# Minibinder mutations against a Burkholderiales UspA domain

The target is a UspA (universal stress protein A) domain-containing protein from Burkholderiales, possibly one domain of a longer chain. The site consists of largely hydrophobic strands, flanked by helices and loops that carry basic residues. All structures and binding outcomes here are computed, not measured.

Target sequence: MYKVLIAIDGSEHANRAIEAVARLPREPGDLEVVLVNVSNPVYYGDIPAPALQQVDEARRLQQERVLEDAAQLLRANGLTLGARHGTSGPVAAEIVELARETGAHLIAMGTRGMGAVGSLFLGSVALNVVHQSPVPVLLVK

Starting 68-residue minibinder: EIEFNFNEIKPGMVLFADEDGDVQVSFSDEKGNTLSVNIKLEGLTIEVIEELEEEFEKKIEELEKEEQ

The two are predicted to dock like this:
Amino acid sequence: MYKVLIAIDGSEHANRAIEAVARLPREPGDLEVVLVNVSNPVYYGDIPAPALQQVDEARRLQQERVLEDAAQLLRANGLTLGARHGTSGPVAAEIVELARETGAHLIAMGTRGMGAVGSLFLGSVALNVVHQSPVPVLLVK
Amino acid sequence: EIEFNFNEIKPGMVLFADEDGDVQVSFSDEKGNTLSVNIKLEGLTIEVIEELEEEFEKKIEELEKEEQ
Repeated sequence: MYKVLIAIDGSEHANRAIEAVARLPREPGDLEVVLVNVSNPVYYGDIPAPALQQVDEARRLQQERVLEDAAQLLRANGLTLGARHGTSGPVAAEIVELARETGAHLIAMGTRGMGAVGSLFLGSVALNVVHQSPVPVLLVK
Repeated sequence: EIEFNFNEIKPGMVLFADEDGDVQVSFSDEKGNTLSVNIKLEGLTIEVIEELEEEFEKKIEELEKEEQ
């Protein structure tokens, strides 16, 4: 059983990561997906406790929507969902820690594509994941 | 958006897949030596990923011996 952790954020490039993993050749039952979305809320200024609770609940509800939408896309592409996780904290560190905890063999995530002069333009999350990951990282354009 | 700088990547394997399913598989060591191959996504099994990692490690070891 190969395990692929897919980091998603509700964006179009995260959707393309799911679709690319679905194109990996495999035998039935050979591949299982772990979905993760990490939110890293930053609140500025003093926020009264009742308002902070409403903000946190809205954040968690949005995270659940992002995860459910990704799970539906994953299933529509014929992938097996083994687990899904919504967490909060430093985004790249949470992704890498979860990959280690679940025993993922590969981390997959979306990227915007190649940069000028043959370099790649990576978001800060993707760059940090590549820097910290103990397993291969698949970046999908 | 942060431009990717090769010197900032830890040793390891990174695979870059484009929308056409062309994948550049890159492996780098701690010295900055880089080996790359191109493969179609449809040919990229987990077994192939593992074989490429092994082959890259062997090739880099050979290069290090020749430099000594």

The binder's first strand pairs through backbone hydrogen bonds with target L120 and L122, and its second with target V137, L139 and K141. Each variant is made from the incumbent, the best design so far. Mutated positions always belong to the binder.

## A17V/D29S

A17, in the second strand, forms backbone hydrogen bonds with target L139 and K141. D29, in the third, has no lasting target contact. The variant's predicted affinity rises above the starting design's, making it the incumbent.

V17 keeps those bonds and adds contact with target L138 and V140, although the first strand loses some interactions. Valine plausibly covers this hydrophobic patch better than alanine, but D29S may also contribute.

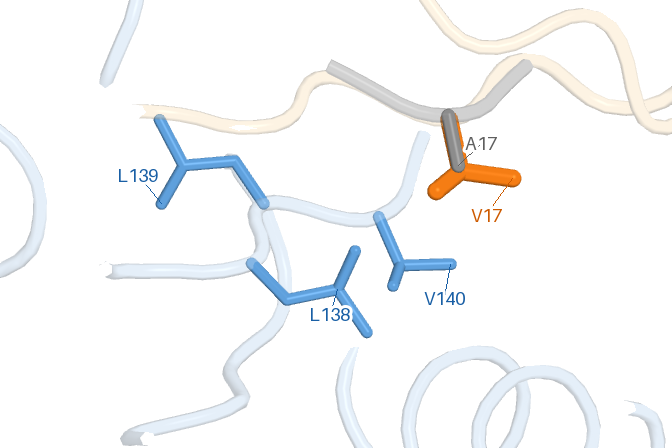
A17V beside target L138, L139 and V140, with the old side chain gray, the new one orange and target residues blue. Here and below, any dashes link polar atoms that lie close in one sampled model; only those that persist from model to model count as bonds in the text.

## M13F/L44F

M13, in the second strand, rests on target P136 and bonds to the backbone of target V137. Loop residue L44 touches target L24. From what the model says, M13F/L44F greatly diminishes binding, and the incumbent stays.

The binder cannot be placed reliably. One or both rigid rings may fit poorly where more flexible side chains sat.

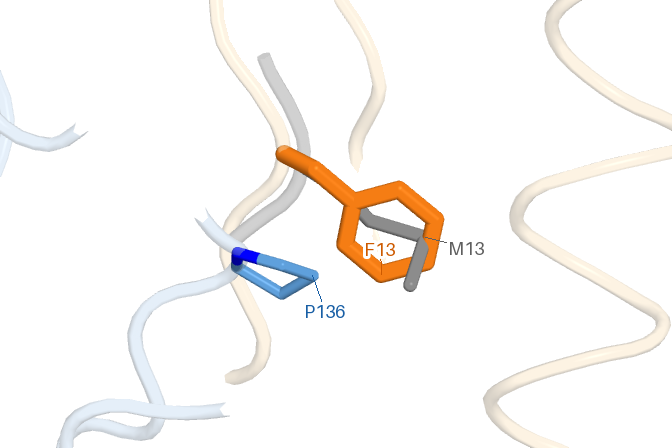
M13F beside target P136.

## F4L/L15V/I46L/E50F

In the strands, F4 contacts target L122 and L139, while L15 lies against target L138. In the helix, I46 meets target Y2 and D30, and E50 grazes the same tyrosine. The mutations are predicted to destabilize the complex severely and are dropped.

No dependable arrangement emerges. Shrinking F4 and L15 could leave the paired strands underpacked, though the helix changes cannot be excluded.

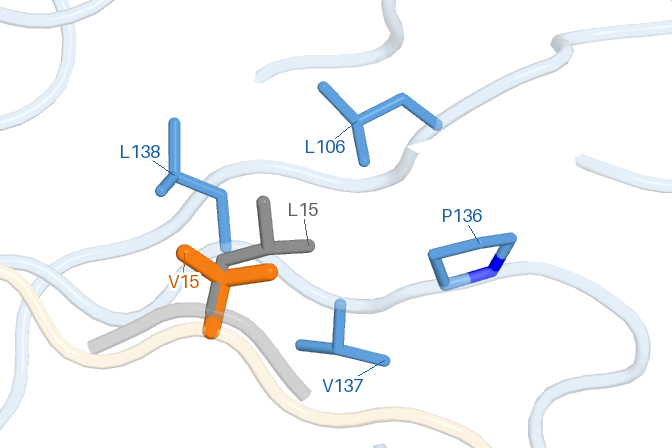
L15V near target L106, P136, V137 and L138.

## V17E/L41V

V17 sits against target L138 and V140, and loop residue L41 against target A20 and R23. In this variant, the binder's modelled hold is far weaker, so the incumbent stands.

The new contacts are uncertain. Glutamate brings a charge to a hydrophobic patch, probably at a desolvation cost, and the shorter V41 may not reach the target helix.

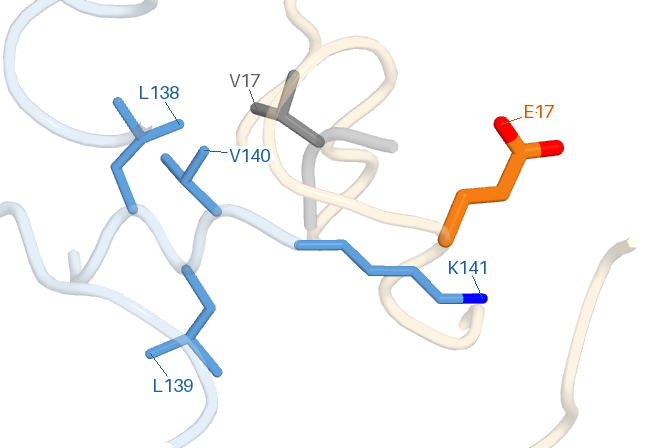
V17E laid onto the earlier design's pose, near target L138, L139, V140 and K141.

## L15Y/E42K

L15 touches target L138 and pairs with the backbone of target V137 and L139. Loop residue E42 forms a salt bridge with target R23. The computed verdict is strongly destabilizing, and neither mutation is kept.

The model finds no trustworthy placement. Tyrosine may crowd the strand pairing, while lysine puts a positive charge where an acid faced arginine.

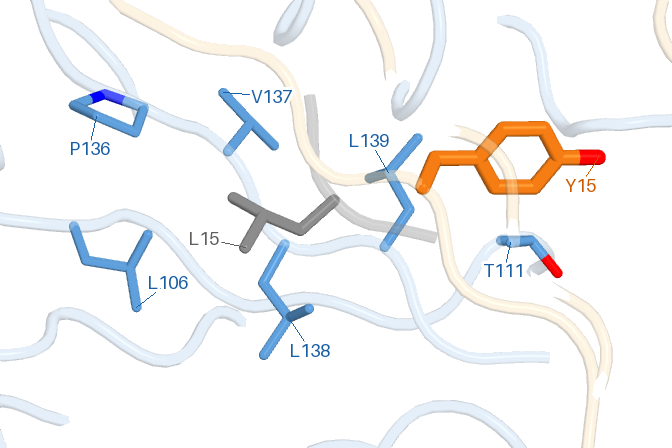
L15Y near target L106, P136, V137, L138 and L139.

## F16Y/T45S

F16, in the second strand, contacts target T111, L139 and K141. Loop residue T45 rests on target P25. The variant's predicted affinity climbs above the incumbent's, and both mutations carry forward.

Y16 retains the ring's contacts and adds target L120, while S45 only brushes target L24. Binder E19 gains a salt bridge with target K141. Tyrosine may suit this partly polar setting, although its effect is not isolated.

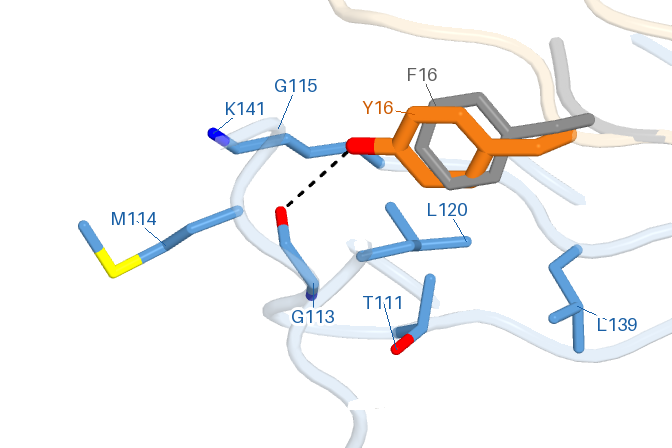
F16Y among target T111, L120, L139 and K141.

## E1Y/V17Y

Terminal E1 has no persistent contact here. V17 touches target V140 and pairs with target L139 and K141. According to the model, E1Y/V17Y sharply reduces binding, leaving the incumbent in place.

Y1 finds no partner. Y17 keeps the pairing, reaches target A20 and hydrogen-bonds to target R23. However, binder Y16 loses target L139, and binder E19 loses its salt bridge. The large ring may gain its contacts at its neighbours' expense.

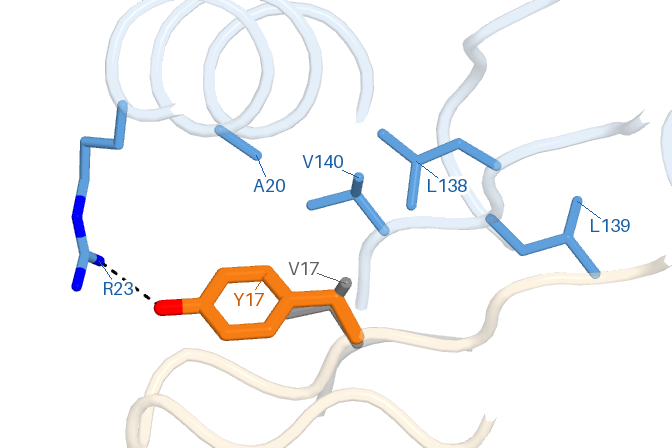
V17Y near target A20, R23, L138 and V140.

## F6M/S28G/G43D/E53Q

Loop residues F6 and G43 and third-strand S28 make no sustained target contact, and helical E53 skims target P136. This combination is predicted to stabilize the complex and becomes the incumbent.

M6 forms a backbone hydrogen bond with target G118 and nestles against it and target L120. Q53 settles onto target P136, D43 grazes target P25, and G28 has no partner. Binder I2 and E3 gain contact with target L127 and F121, respectively. Flexible methionine may help seat the first strand, but no single mutation can be credited.

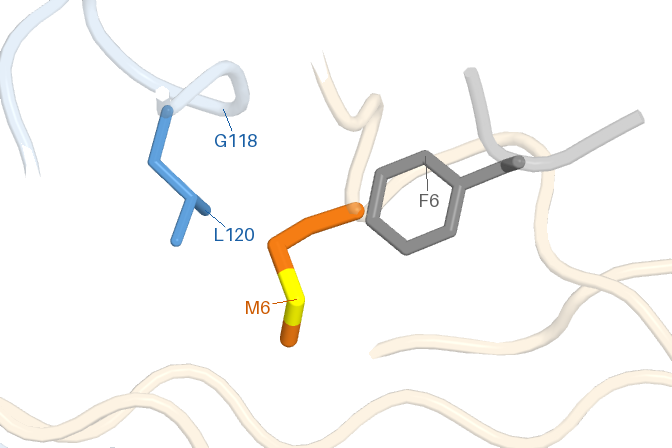
F6M beside target G118 and L120, with the old binder laid onto the new pose.

## E1M/L15R

E1 now touches target F121, and L15 lies against target L138 within the strand pairing. The binder's predicted grip is much weaker, and the variant is discarded.

The binder adopts a different pose in which neither new residue steadily engages the target. A long, charged arginine probably cannot occupy leucine's hydrophobic position.

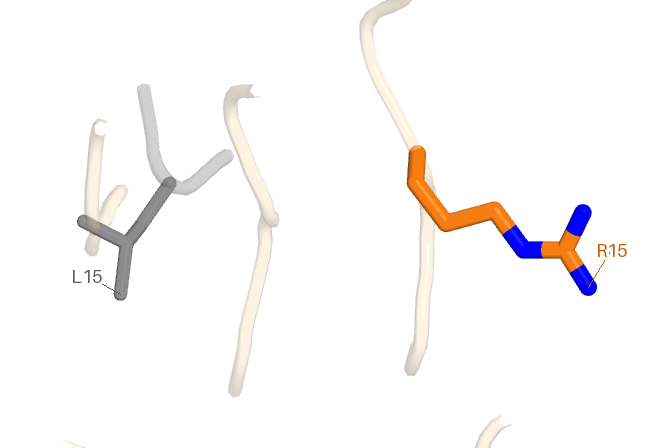
L15R, with the old binder laid onto the new pose.

## M13S/V14E/Y16F/L52V

Along the second strand, M13 contacts target P136, V14 meets target V130 and L139, and Y16 touches target T111, L120, L139 and K141. Helical L52 has no regular partner. The model judges the changes heavily destabilizing, so none is retained.

The pose changes: S13 brushes target L127, E14 brushes target F121, and F16 and V52 make no lasting contact. Replacing hydrophobic side chains at 13 and 14 with polar ones likely undermines the strand's fit.

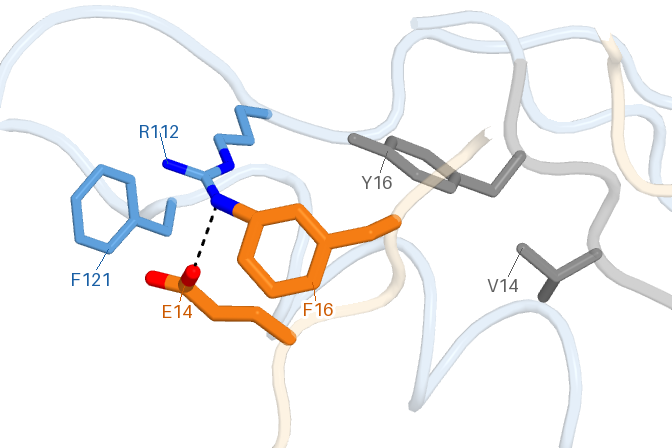
Y16F and V14E with target R112 and F121, the old binder laid onto the new pose.

## V17E/Q24L/S45T/I49L

V17 contacts target L138 and V140, and S45 now rests on target P25. Third-strand Q24 and helical I49 lightly touch target G118 and Y2, respectively. Predicted affinity sinks far below that of the incumbent, which stays.

E17 keeps the backbone bonds and forms a salt bridge with target R23, but gives up valine's hydrophobic contacts. L24 has no partner, T45 stays on target P25, and L49 leans on target Y2. Binder F4 loses its packing against target L120. The salt bridge apparently fails to repay the lost packing.

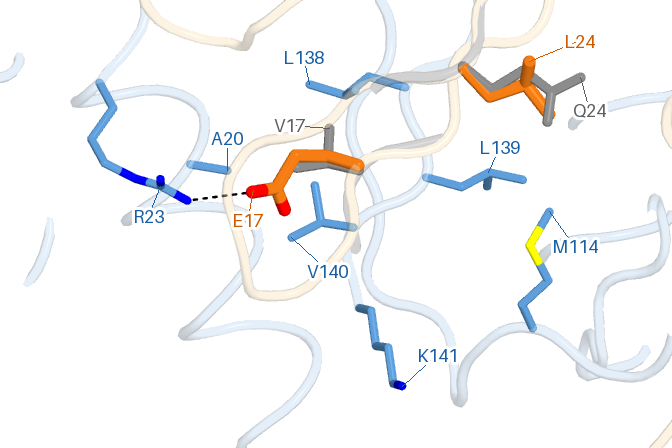
V17E and Q24L with target R23, M114, L138 and V140.

## M13S/V14E/V17E/G21Y

M13, V14 and V17 together cover target V130, P136 and L138 through V140. Third-strand G21 just reaches target R23. The model indicates greatly diminished binding, and the incumbent holds.

In an altered pose, S13 skims target L122, E14 contacts target F121, E17 forms a salt bridge with target R112, and Y21 engages target K141. Stripping hydrophobic side chains from the second strand probably removes its preference for the original site.

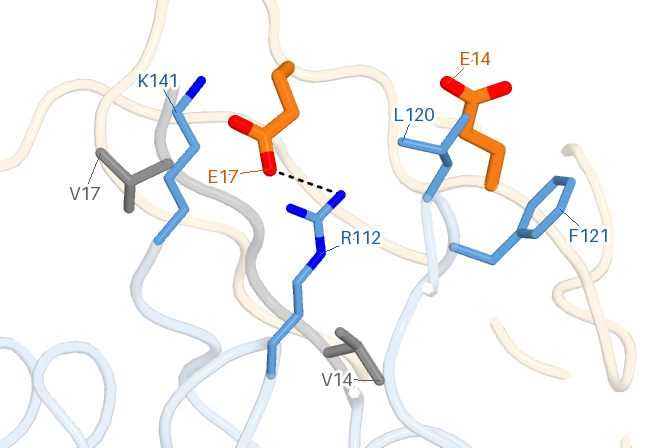
V17E and V14E with target R112, L120, F121 and K141, the old binder laid onto the new pose.

## E3D/F4M/D43S/E50A

E3 hydrogen-bonds to target S119 and touches target F121, while F4 lies among target L120, L122, L127 and V130. D43 grazes target P25, and E50 contacts target Y2. The set is expected to destabilize the complex and is not adopted.

D3 only brushes target F121, M4 retains just target L127, S43 still grazes target P25, and A50 disengages. Backbone bonds from binder positions 2, 4 and 6 disappear, suggesting that the shorter acid and missing ring loosen the first strand.

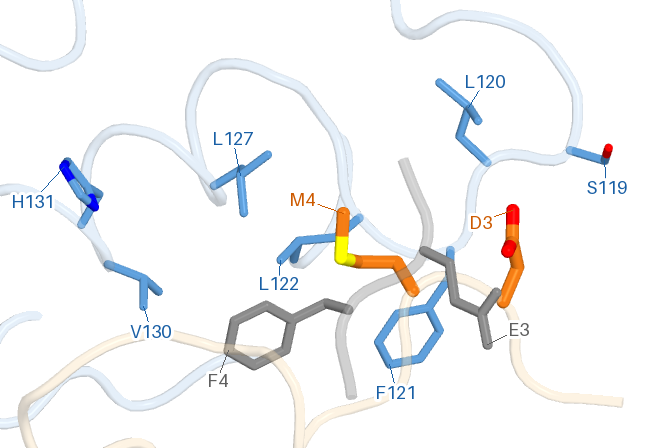
F4M and E3D near target S119, L120, F121, L122 and L127.

## F4I/E19Q

F4 occupies the patch formed by target L120, L122, L127 and V130. Loop residue E19 forms a salt bridge with target K141. The binder's computed hold is weaker, so the incumbent remains.

I4 keeps the backbone bond but packs only against target L122 and L127. Q19 touches target K141 without the charge pairing. Reduced hydrophobic coverage, the missing salt bridge or both could be responsible.

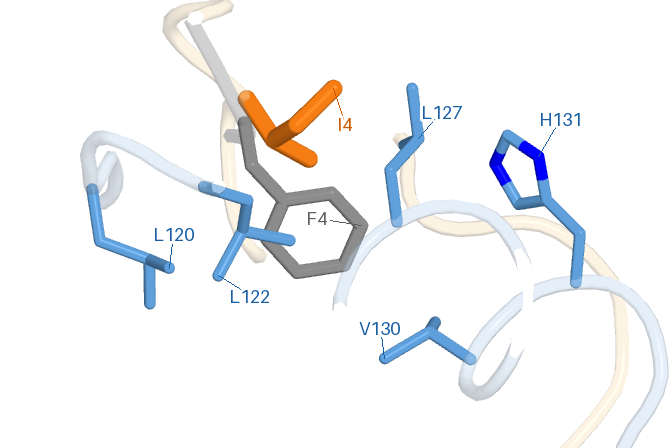
F4I among target L120, L122, L127 and V130.

## E1L/I2Y/L15A/Y16W

E1 touches target F121, and I2 pairs with target L122 while contacting target L127. L15 meets target L138, and Y16 meets target T111, L120, L139 and K141. The predicted effect is severely destabilizing, and the variant is dropped.

L1 adds target R112, and Y2 contacts target S124 and L127 but loses its backbone bond. A15 keeps leucine's partners, while W16 trades target L120 and K141 for L122. Binder E3 and F4 lose hydrogen bonds. The larger rings may displace the first strand, and alanine probably buries less surface.

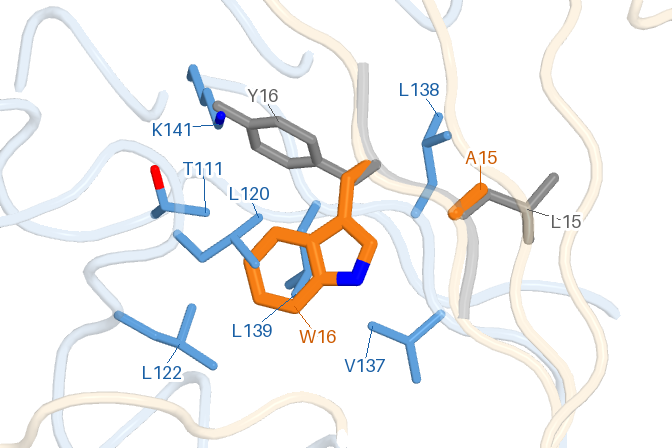
Y16W and L15A near target T111, L122, L138 and L139.

## Q24M/L44E

Binder Q24 lightly touches target G118, and L44 rests against target L24. The variant's predicted affinity falls far below the incumbent's, and neither mutation carries forward.

Without a reliable structure, contacts cannot explain the loss. Placing a charge against the target's leucine is a plausible cause.

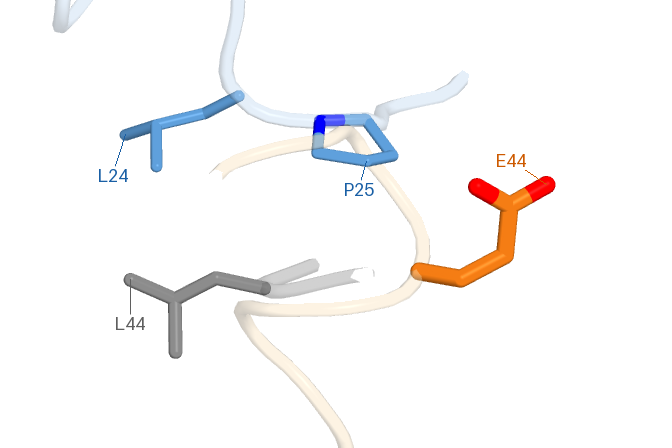
L44E laid onto the earlier design's pose, beside target L24 and P25.

## Final design: F6M/F16Y/A17V/S28G/D29S/G43D/T45S/E53Q

The best design overall combines A17V/D29S, F16Y/T45S and F6M/S28G/G43D/E53Q. It has a confidently modelled interface and is predicted to bind far better than the start.

Final sequence: EIEFNMNEIKPGMVLYVDEDGDVQVSFGSEKGNTLSVNIKLEDLSIEVIEELQEEFEKKIEELEKEEQ

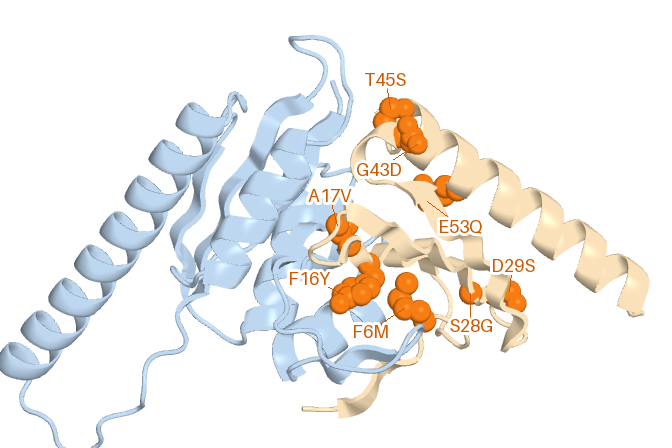
The final complex, with the target pale blue, the binder pale orange and side chains that differ from the start as orange spheres.

## What this target wants

The predictions favor backbone pairing along target G118–L122 and V137–K141, supported by well-fitted hydrophobic side chains. Because mutations always came in groups, individual preferences remain inferences.

On the binder's second strand, they favor methionine at 13, valine at 14, leucine at 15, tyrosine at 16 and compact, nonpolar valine at 17. Around the first strand, they favor isoleucine at 2, a glutamate at 3 that reaches target S119, phenylalanine's broad ring at 4 and flexible methionine at 6. At the edges, binder L41 and L44 cover target A20, R23 and L24, and an acid at 19 complements target K141.

The predictions disfavor charge at binder positions 14, 15, 17 and 44, smaller or bulkier replacements for L15, loss of the ring at 4, and larger rings at 2, 13, 16 or 17. New salt bridges and hydrogen bonds do not appear to compensate for disturbed packing along the paired strands.